Interviewer: The target is a bacterial cyclophilin-like domain-containing protein: MKLTIGETVLTAALADNSSAKALEAKLKDGPITIQMEDYARMEKVGNLPFRLPTNDQSITTQAGDLILYLGRSFVIYYAPNSWRFTKLGHIEGVTAQELKKILGRGDVTVTLSQD

The starting nanobody, numbered sequentially rather than by an antibody scheme, is: QVKLQESGGGLVQPGGSLRLSCASSVPISSIDKMGWYRQAPGKQRELVAGIDSGGITMYADSVKGRFTISRDDAKNTVFLQMNSLTTEDTAVYYCNADFIEYDSLKRYWGQGTQVTVSS

Folding the sequences together gives this model.
């Protein structure tokens, strides 16, 4: 899966679960653009245009983790947080510092697309 | 509109205890997650403890064994019992409520209550 943030394109490995497979299936219908807000200086949060099945587990996030929260919210973590989350995937090939710079301060627009 | 009102903060000596309360303007049984976050000056807001509608709890490692989150659905209130406090626990503590409303994540915050641990 690709994430486009401004001029930057990142690649994420999708998790092996029904939630990530459902997201992948939705991406076959075209790219999904999400307006995301910064939350508590640890994550960017936006709403999917649909619900996905959940596979919640106790997770402490790492920078680059892609999370489904409450079956509807798409979350990009750039700092640790612990809660019951569904993991959708992980952004490859970036450090935490690089990811934080790419996401920027405040709001960000992210487009999800097929590889 | 969900309104959250924190109380119970204050000044306490190291090793002491405080109990925070968060009263909700709506039934907490209808809220997917409630939690306590804290933010020290110049630091990121961090999760301290959370409790879901089913009573499942989680804690930050730094407070595990010292803090206890609980809920009283009849009073629409969530509590944070804080024991064995240290100066590292000094922060503004915020109550949070998260749930899906009209197909969107809604997140609500209280105004915060100051906890100061100093000798």
């Amino acid at each position: 899966m690709k994430l486009t943030i401004g001029e930057t394109v990142l690649t994420a490995a999708l998790a092996d679960n029904s939630s990530a497979k459902a997201l992948e299936a939705k991406l076959k219908d075209g790219p999904i653009t999400i307006q995301m807000e910064d939350y508590a200086r640890m994550e960017k949060v936006g709403n999917l245009p649909f619900r996905l099945p959940t596979n919640d587990q106790s997770i402490t996030t790492q920078a680059g983790d892609l999370i489904l929260y409450l079956g509807r919210s798409f979350v990009i973590y750039y700092a640790p947080n612990s809660w019951r989350f569904t993991k959708l995937g992980h952004i490859e090939g970036v450090t935490a510092q690089e990811l934080k710079k790419i996401l920027g301060r405040g709001d960000v627009t992210v487009t999800l697309s097929q590889d | 509109q969900v309104k959250l009102q924190e109380s119970g903060g204050g000044l306490v000596q190291p090793g002491g205890s405080l109990r925070l309360s968060c009263a909700s303007s709506v039934p907490i049984s209808s809220i997917d997650k409630m939690g306590w976050y804290r933010q020290a000056p110049g630091k990121q807001r961090e999760l301290v403890a959370g409790i879901d509608s089913g009573g499942i709890t989680m804690y930050a490692d730094s407070v595990k064994g010292r803090f206890t989150i609980s809920r009283d659905d009849a009073k629409n209130t969530v509590f944070l019992q804080m024991n064995s406090l240290t100066t590292e626990d000094t922060a503004v503590y915020y109550c949070n409520a998260d749930f899906i409303e009209y197909d969107s994540l809604k997140r609500y915050w209280g105004q915060g209550t100051q906890v100061t641990v100093s000798s």

Designer: All structures and outcomes here are model predictions, untested by experiment.

Interviewer: What does Lys33Val in the binder's CDR1 do?

Designer: Predicted affinity decreases. Lys33 rests against the target's Trp83, and with valine there is no reliable binding pose. Lysine's long hydrocarbon stem may reach the indole ring where a short, branched side chain cannot. The starting design remains the parent sequence, which changes only when a variant outranks it.

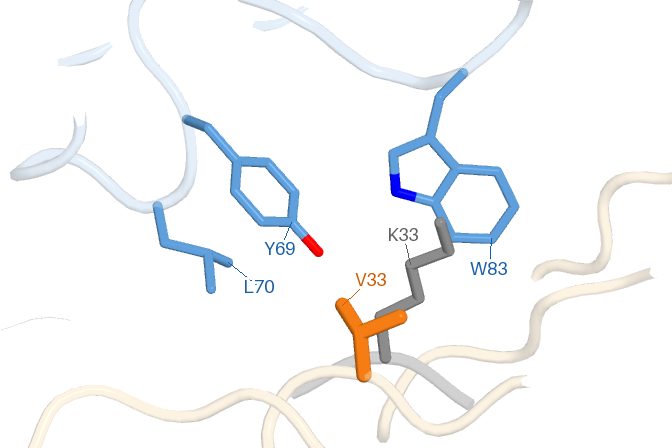
Lys33Val is shown with the old side chain gray, the new one orange, and target residues Tyr69, Leu70 and Trp83 blue. Here and below, any dashes link polar atoms that lie close in one sampled model; the discussion ignores those that don't recur across predictions.

Interviewer: What about Ser104Asn in CDR3?

Designer: It is superior by the score. Serine only grazes the target's Asn47, whereas asparagine hydrogen-bonds to it, perhaps because the longer amide spans the gap more easily. Asn104 joins the parent sequence.

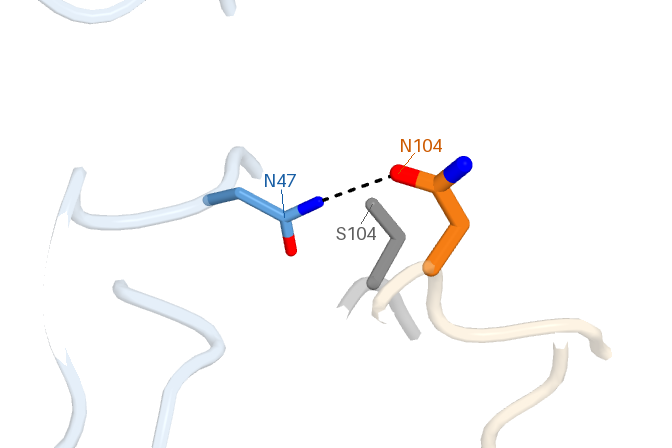
Ser104Asn appears beside the target's Asn47.

Interviewer: And Asp52Leu in CDR2?

Designer: Predicted affinity decreases sharply. Asp52 makes marginal contact with the target's Trp83, and the leucine variant cannot be placed with confidence. Leucine often suits an aromatic neighbour, but this spot may call for something smaller or more polar.

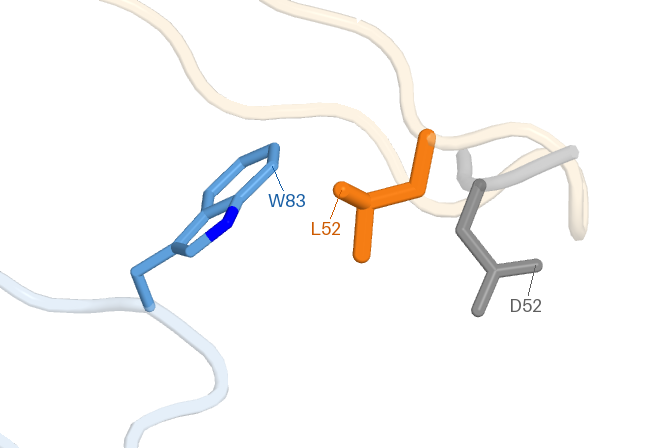
Asp52Leu is drawn with the target's Trp83.

Interviewer: How does Lys33Gly fare together with Asp103Gly in CDR3?

Designer: The pair is far inferior by the score and yields no dependable pose. It removes both the lysine lying against the target's Trp83 and the carboxylate forming a salt bridge with the target's Arg72. Glycines may also loosen the loops, but neither replacement can be blamed separately.

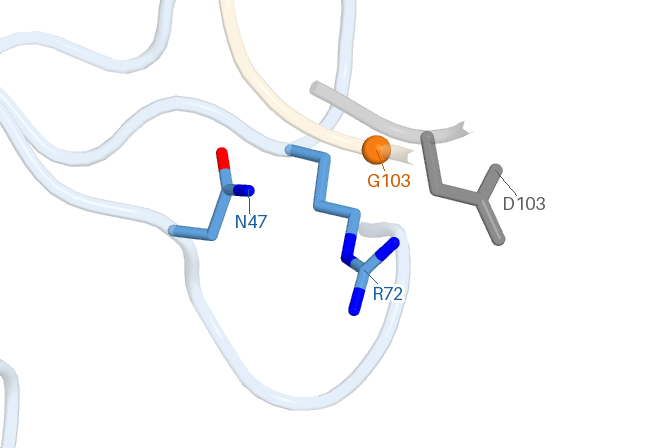
Asp103Gly is overlaid on the parent sequence's pose, with target residues Asn47 and Arg72.

Interviewer: What happens with Gly50Ile in CDR2 plus Asp103Tyr?

Designer: There is a large decrease in predicted affinity, and the binding arrangement becomes uncertain. Gly50 just brushes the target's Trp83, so isoleucine may crowd that spot. Tyrosine, being neutral, cannot reproduce the salt bridge to the target's Arg72. Either or both could matter.

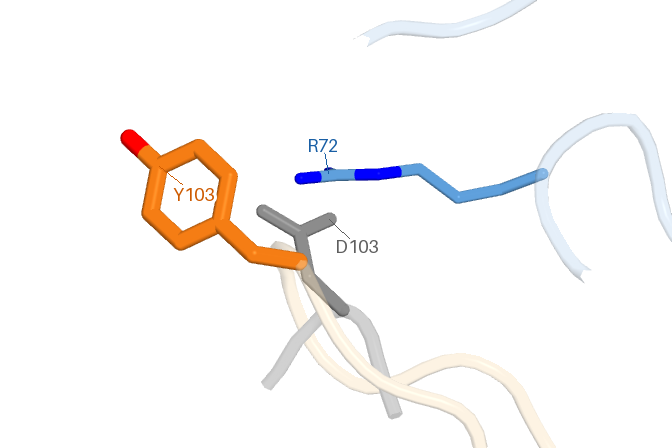
Asp103Tyr is shown with the target's Arg72.

Interviewer: The next round combines Lys33Tyr with Asn96Tyr and Arg107Tyr in CDR3. What is the result?

Designer: It is much inferior by the score, with no trustworthy pose. In the parent sequence, Lys33 meets the target's Trp83 and Asn96 skims its Tyr39, while Arg107 lies against that tyrosine and forms a salt bridge with the target's Glu43. Losing this charge pair is one plausible cost, and fitting in the bulky rings is another.

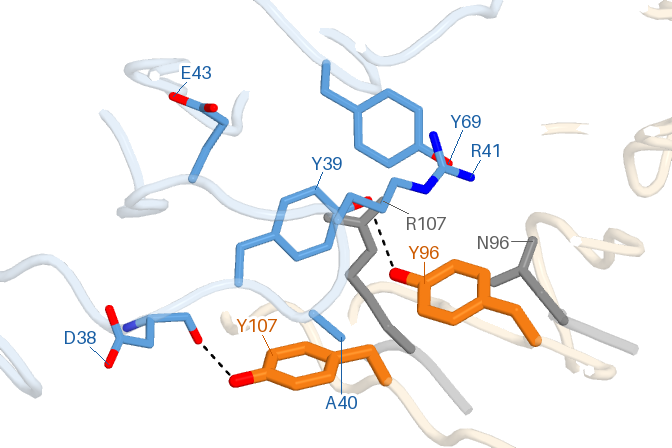
Arg107Tyr and Asn96Tyr appear among target residues including Tyr39, Glu43 and Tyr69.

Interviewer: How about Asp32Leu in CDR1, with Gly50Glu and Asn104Leu?

Designer: Predicted affinity decreases steeply, and no clear pose emerges. Asp32 sits against the target's Leu70, which leucine might in principle suit. However, Leu104 lacks the amide for bonding to the target's Asn47, and Glu50 brings bulk and charge near its Trp83. These effects cannot be separated here.

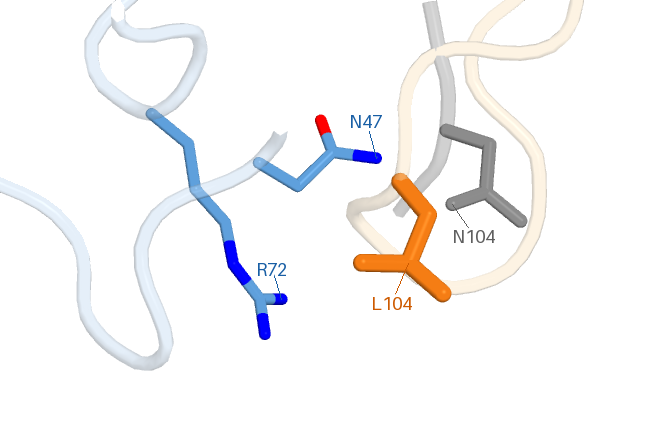
Asn104Leu is drawn with target residues Asn47 and Arg72.

Interviewer: What does Asp98His in CDR3 do?

Designer: By the score it is far inferior. Asp98 nestles against the target's Tyr69 and hydrogen-bonds to it, while the histidine variant has no credible pose. A compact carboxylate is a good acceptor for a tyrosine hydroxyl, and the larger imidazole probably cannot match its geometry.

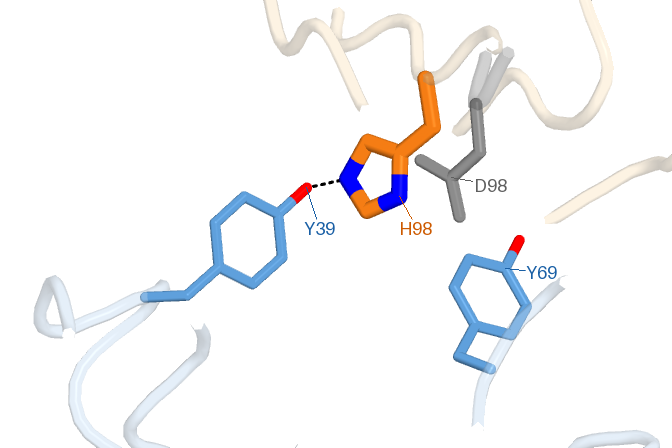
Asp98His is shown with target residues Tyr39 and Tyr69.

Interviewer: And Lys33Tyr on its own?

Designer: Predicted affinity decreases greatly, leaving no reliable pose, so this replacement is damaging even without the other tyrosines. Neither valine nor an aromatic ring substitutes for lysine against the target's Trp83. That suggests a need for its flexible reach, its positive charge near the indole, or both.

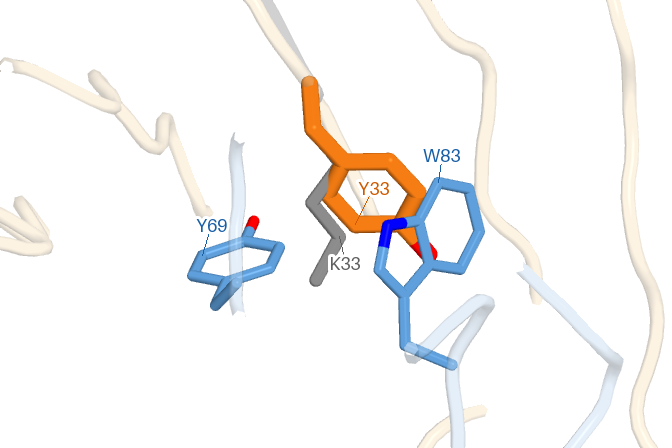
Lys33Tyr is overlaid on the parent sequence's pose, with target residues Tyr69 and Trp83.

Interviewer: What comes of Asp52Gln, Asp103Ser and Leu105Glu together?

Designer: This variant is markedly inferior by the score, and its placement is unresolved. Leu105 in CDR3 normally leans on the target's Tyr69, a hydrophobic contact that glutamate probably serves poorly. Ser103 also gives up the charge that pairs with the target's Arg72, and Gln52 adds length beside its Trp83. Any of these could contribute.

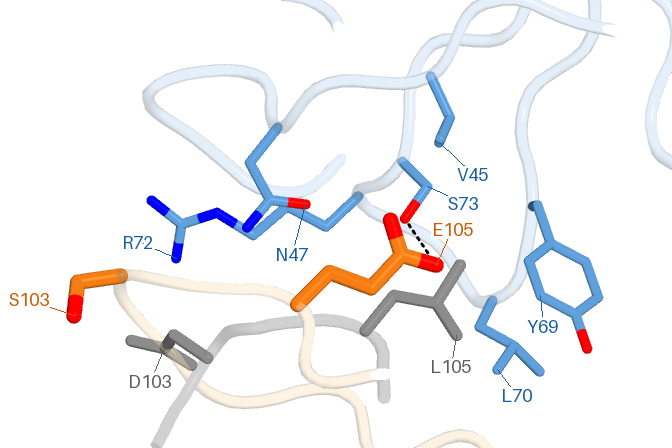
Leu105Glu and Asp103Ser appear with target residues including Val45, Tyr69 and Arg72.

Interviewer: What about Gly50Leu alone?

Designer: Predicted affinity decreases substantially. Glycine's faint contact with the target's Trp83 gives way to a complex that cannot be modelled confidently. With only one replacement involved, this is more direct evidence that position 50 tolerates bulk poorly.

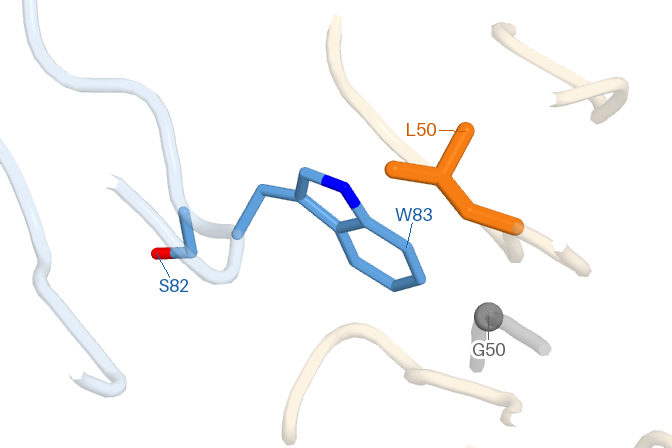
Gly50Leu is drawn with target residues Ser82 and Trp83.

Interviewer: How do Asp52Glu and Met58Asp, both in CDR2, turn out?

Designer: Together they are far inferior by the score, without a convincing pose. The binder's Met58 lies across the target's Ser58, Ser82 and Trp83. Aspartate swaps that nonpolar surface for a short, charged group, while Glu52 lengthens another acid near the same tryptophan. Burying those charges may be costly.

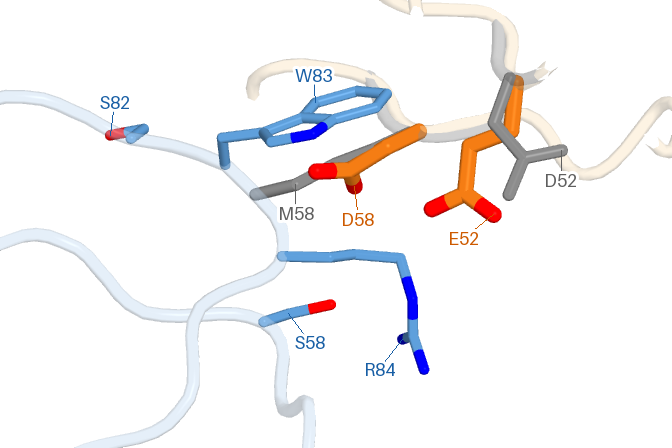
Met58Asp and Asp52Glu are overlaid on the parent sequence's pose, with target residues Ser58, Ser82, Trp83 and Arg84.

Interviewer: And the combination of Asp32Glu, Asp52Ser and Met58Leu?

Designer: Predicted affinity increases, and all three enter the parent sequence. Their own contacts change little: Glu32 still meets the target's Leu70, Ser52 grazes its Trp83, and Leu58 keeps its Ser82 and Trp83 while leaving its Ser58. In the binder's framework, Tyr37 and Arg45 gain contact with the target's Met42, Tyr37 also reaches its Asn81, and Trp109 loses a hydrogen bond to its Tyr39. A smaller, neutral residue at 52 and a hydrophobic one at 58 may let the binder settle differently, but no single replacement can take the credit.

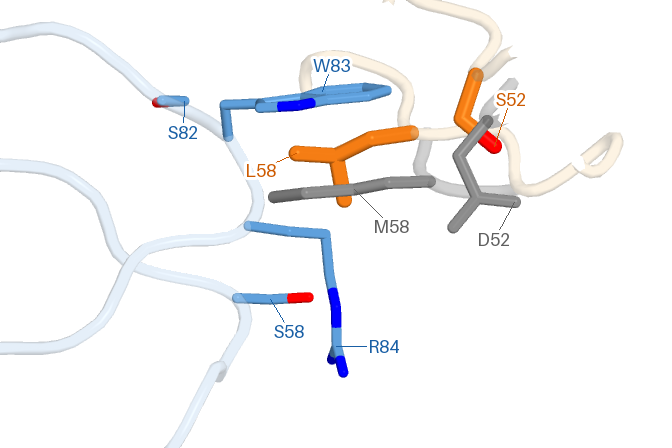
Met58Leu and Asp52Ser are shown with target residues Ser58, Ser82, Trp83 and Arg84.

Interviewer: What if Leu58Phe comes with the reversions Ser52Asp and Asn104Ser?

Designer: The result is much inferior by the score, though the contacts hardly explain why. Phe58 still meets the target's Ser82 and Trp83, Asp52 brushes that tryptophan, and even Ser104 now hydrogen-bonds to the target's Asn47. The binder's Tyr37 does lose touch with the target's Met42.

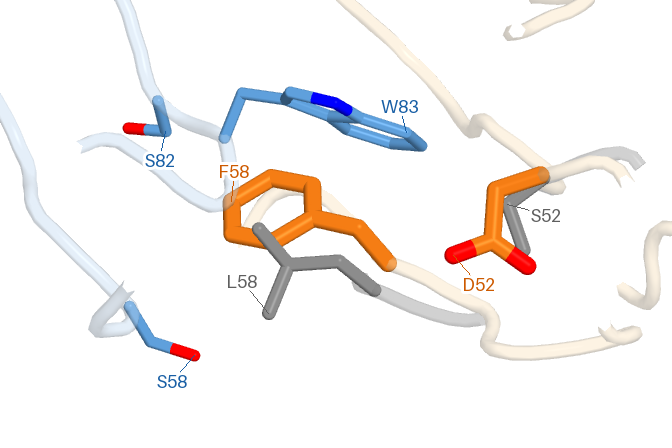
Leu58Phe and Ser52Asp appear with target residues Ser58, Ser82 and Trp83.

Interviewer: What do Ser53Arg and Thr57Ile in CDR2 do?

Designer: Predicted affinity increases, and both pass into the parent sequence. Neither position touches the target consistently, before or after, so the contacts offer no explanation; an effect on loop shape is possible. The binder's Tyr37 loses the target's Met42 here too, which makes that loss an unlikely sole cause of the previous round's decline.

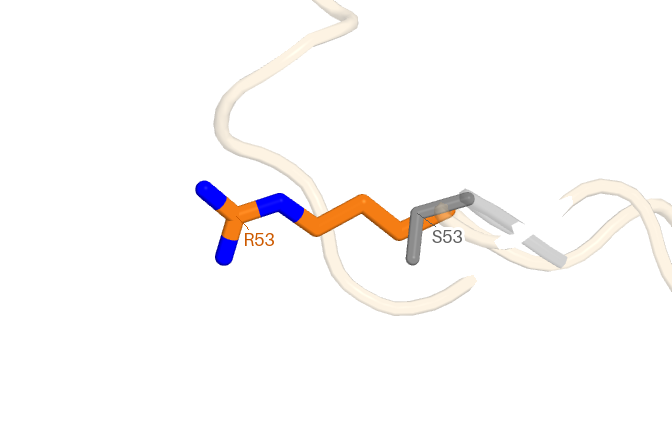
Ser53Arg is shown with no target residue near enough to draw.

Interviewer: How does Ser52Thr with Asp103Gly compare?

Designer: It is far inferior by the score. Thr52 presses more fully on the target's Trp83, but Gly103 trades a salt bridge with the target's Arg72 and a backbone hydrogen bond to its Asn47 for a backbone bond to that arginine. The binder's Leu105 also leaves the target's Val45, and Arg107 loses a hydrogen bond to the target's Tyr77. The missing charge is a likely contributor, although this round does not isolate it.

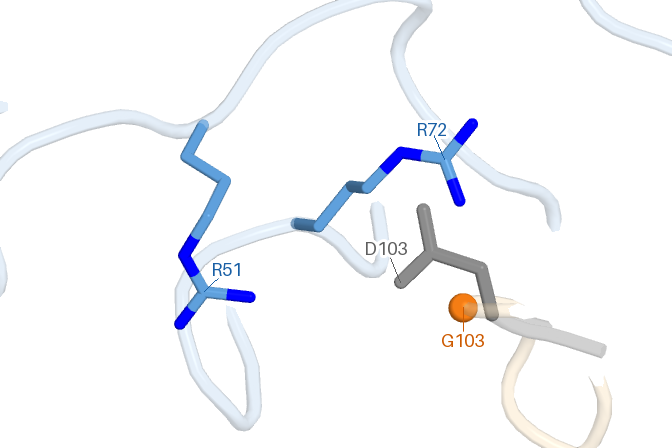
Asp103Gly is drawn with target residues Arg51 and Arg72.

Interviewer: And Gly50Leu paired with Ile100Leu in CDR3?

Designer: Predicted affinity decreases sharply. Several contacts actually grow: Leu50, Leu100 and Leu58 settle against the target's Trp83, Leu70 and Ser82 respectively, Asp103 gains a salt bridge to its Arg51, and Asn104 hydrogen-bonds to its Arg72. Yet Asp103 and Asn104 both lose their bonds to the target's Asn47, and Leu105 loses its contact with the target's Val45. Bulk at 50, already harmful alone, may shift CDR3 out of position, so new contacts need not mean a better fit.

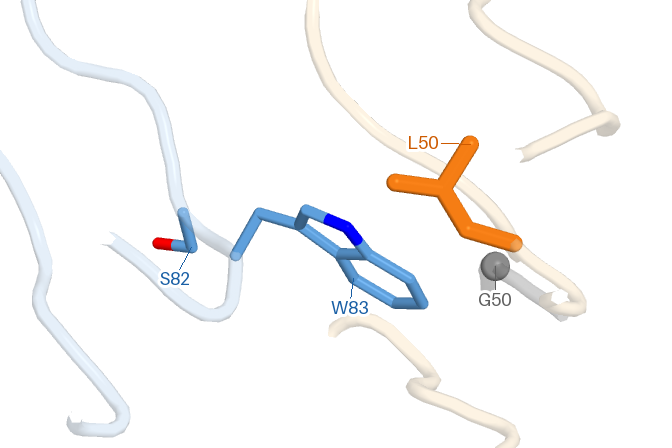
Gly50Leu appears beside target residues Ser82 and Trp83.

Interviewer: Which design ranks best overall?

Designer: The one carrying Asp32Glu, Asp52Ser, Ser53Arg, Thr57Ile, Met58Leu and Ser104Asn, which is far superior to the start by the score and has a confidently predicted interface: QVKLQESGGGLVQPGGSLRLSCASSVPISSIEKMGWYRQAPGKQRELVAGISRGGIILYADSVKGRFTISRDDAKNTVFLQMNSLTTEDTAVYYCNADFIEYDNLKRYWGQGTQVTVSS

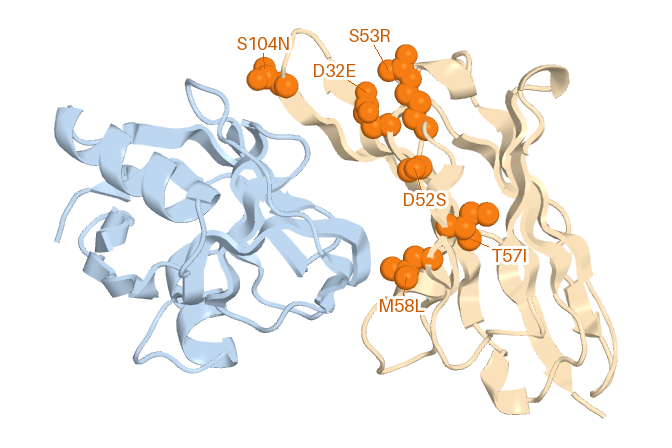
The whole final complex shows the target in pale blue, the binder in pale orange, and side chains that differ from the start as orange spheres.

Interviewer: So what does this target want from a binder?

Designer: The predictions favor a CDR3 that matches the target's charges and polar groups. The binder's Asp103, Lys106 and Arg107 pair with the target's Arg72, Glu37 and Glu43 respectively. A compact acid at 98 hydrogen-bonds to the target's Tyr69, the amide at 104 and the backbone at 103 engage its Asn47, and a hydrophobic leucine at 105 covers its Val45, Tyr69 and Ser73.

Around the target's Trp83, they favor lysine at 33, glycine at 50, a small serine at 52 and an aliphatic leucine at 58. The binder's Glu32 meets the target's Leu70, while framework residues Tyr37, Leu47 and Trp109 rest on its Asn81, Ser82 and Ala40. The binder's Arg53 and Ile57 help as a pair without steady contact.

The predictions argue against bulk at 50, larger side chains at 52, and the replacements tried for Lys33 and Asp98. Removing the charges at 103 or 107 and putting acids at 58 or 105 also look unfavorable, though that evidence, like the case for Ser52 and Leu58, comes only from combined replacements.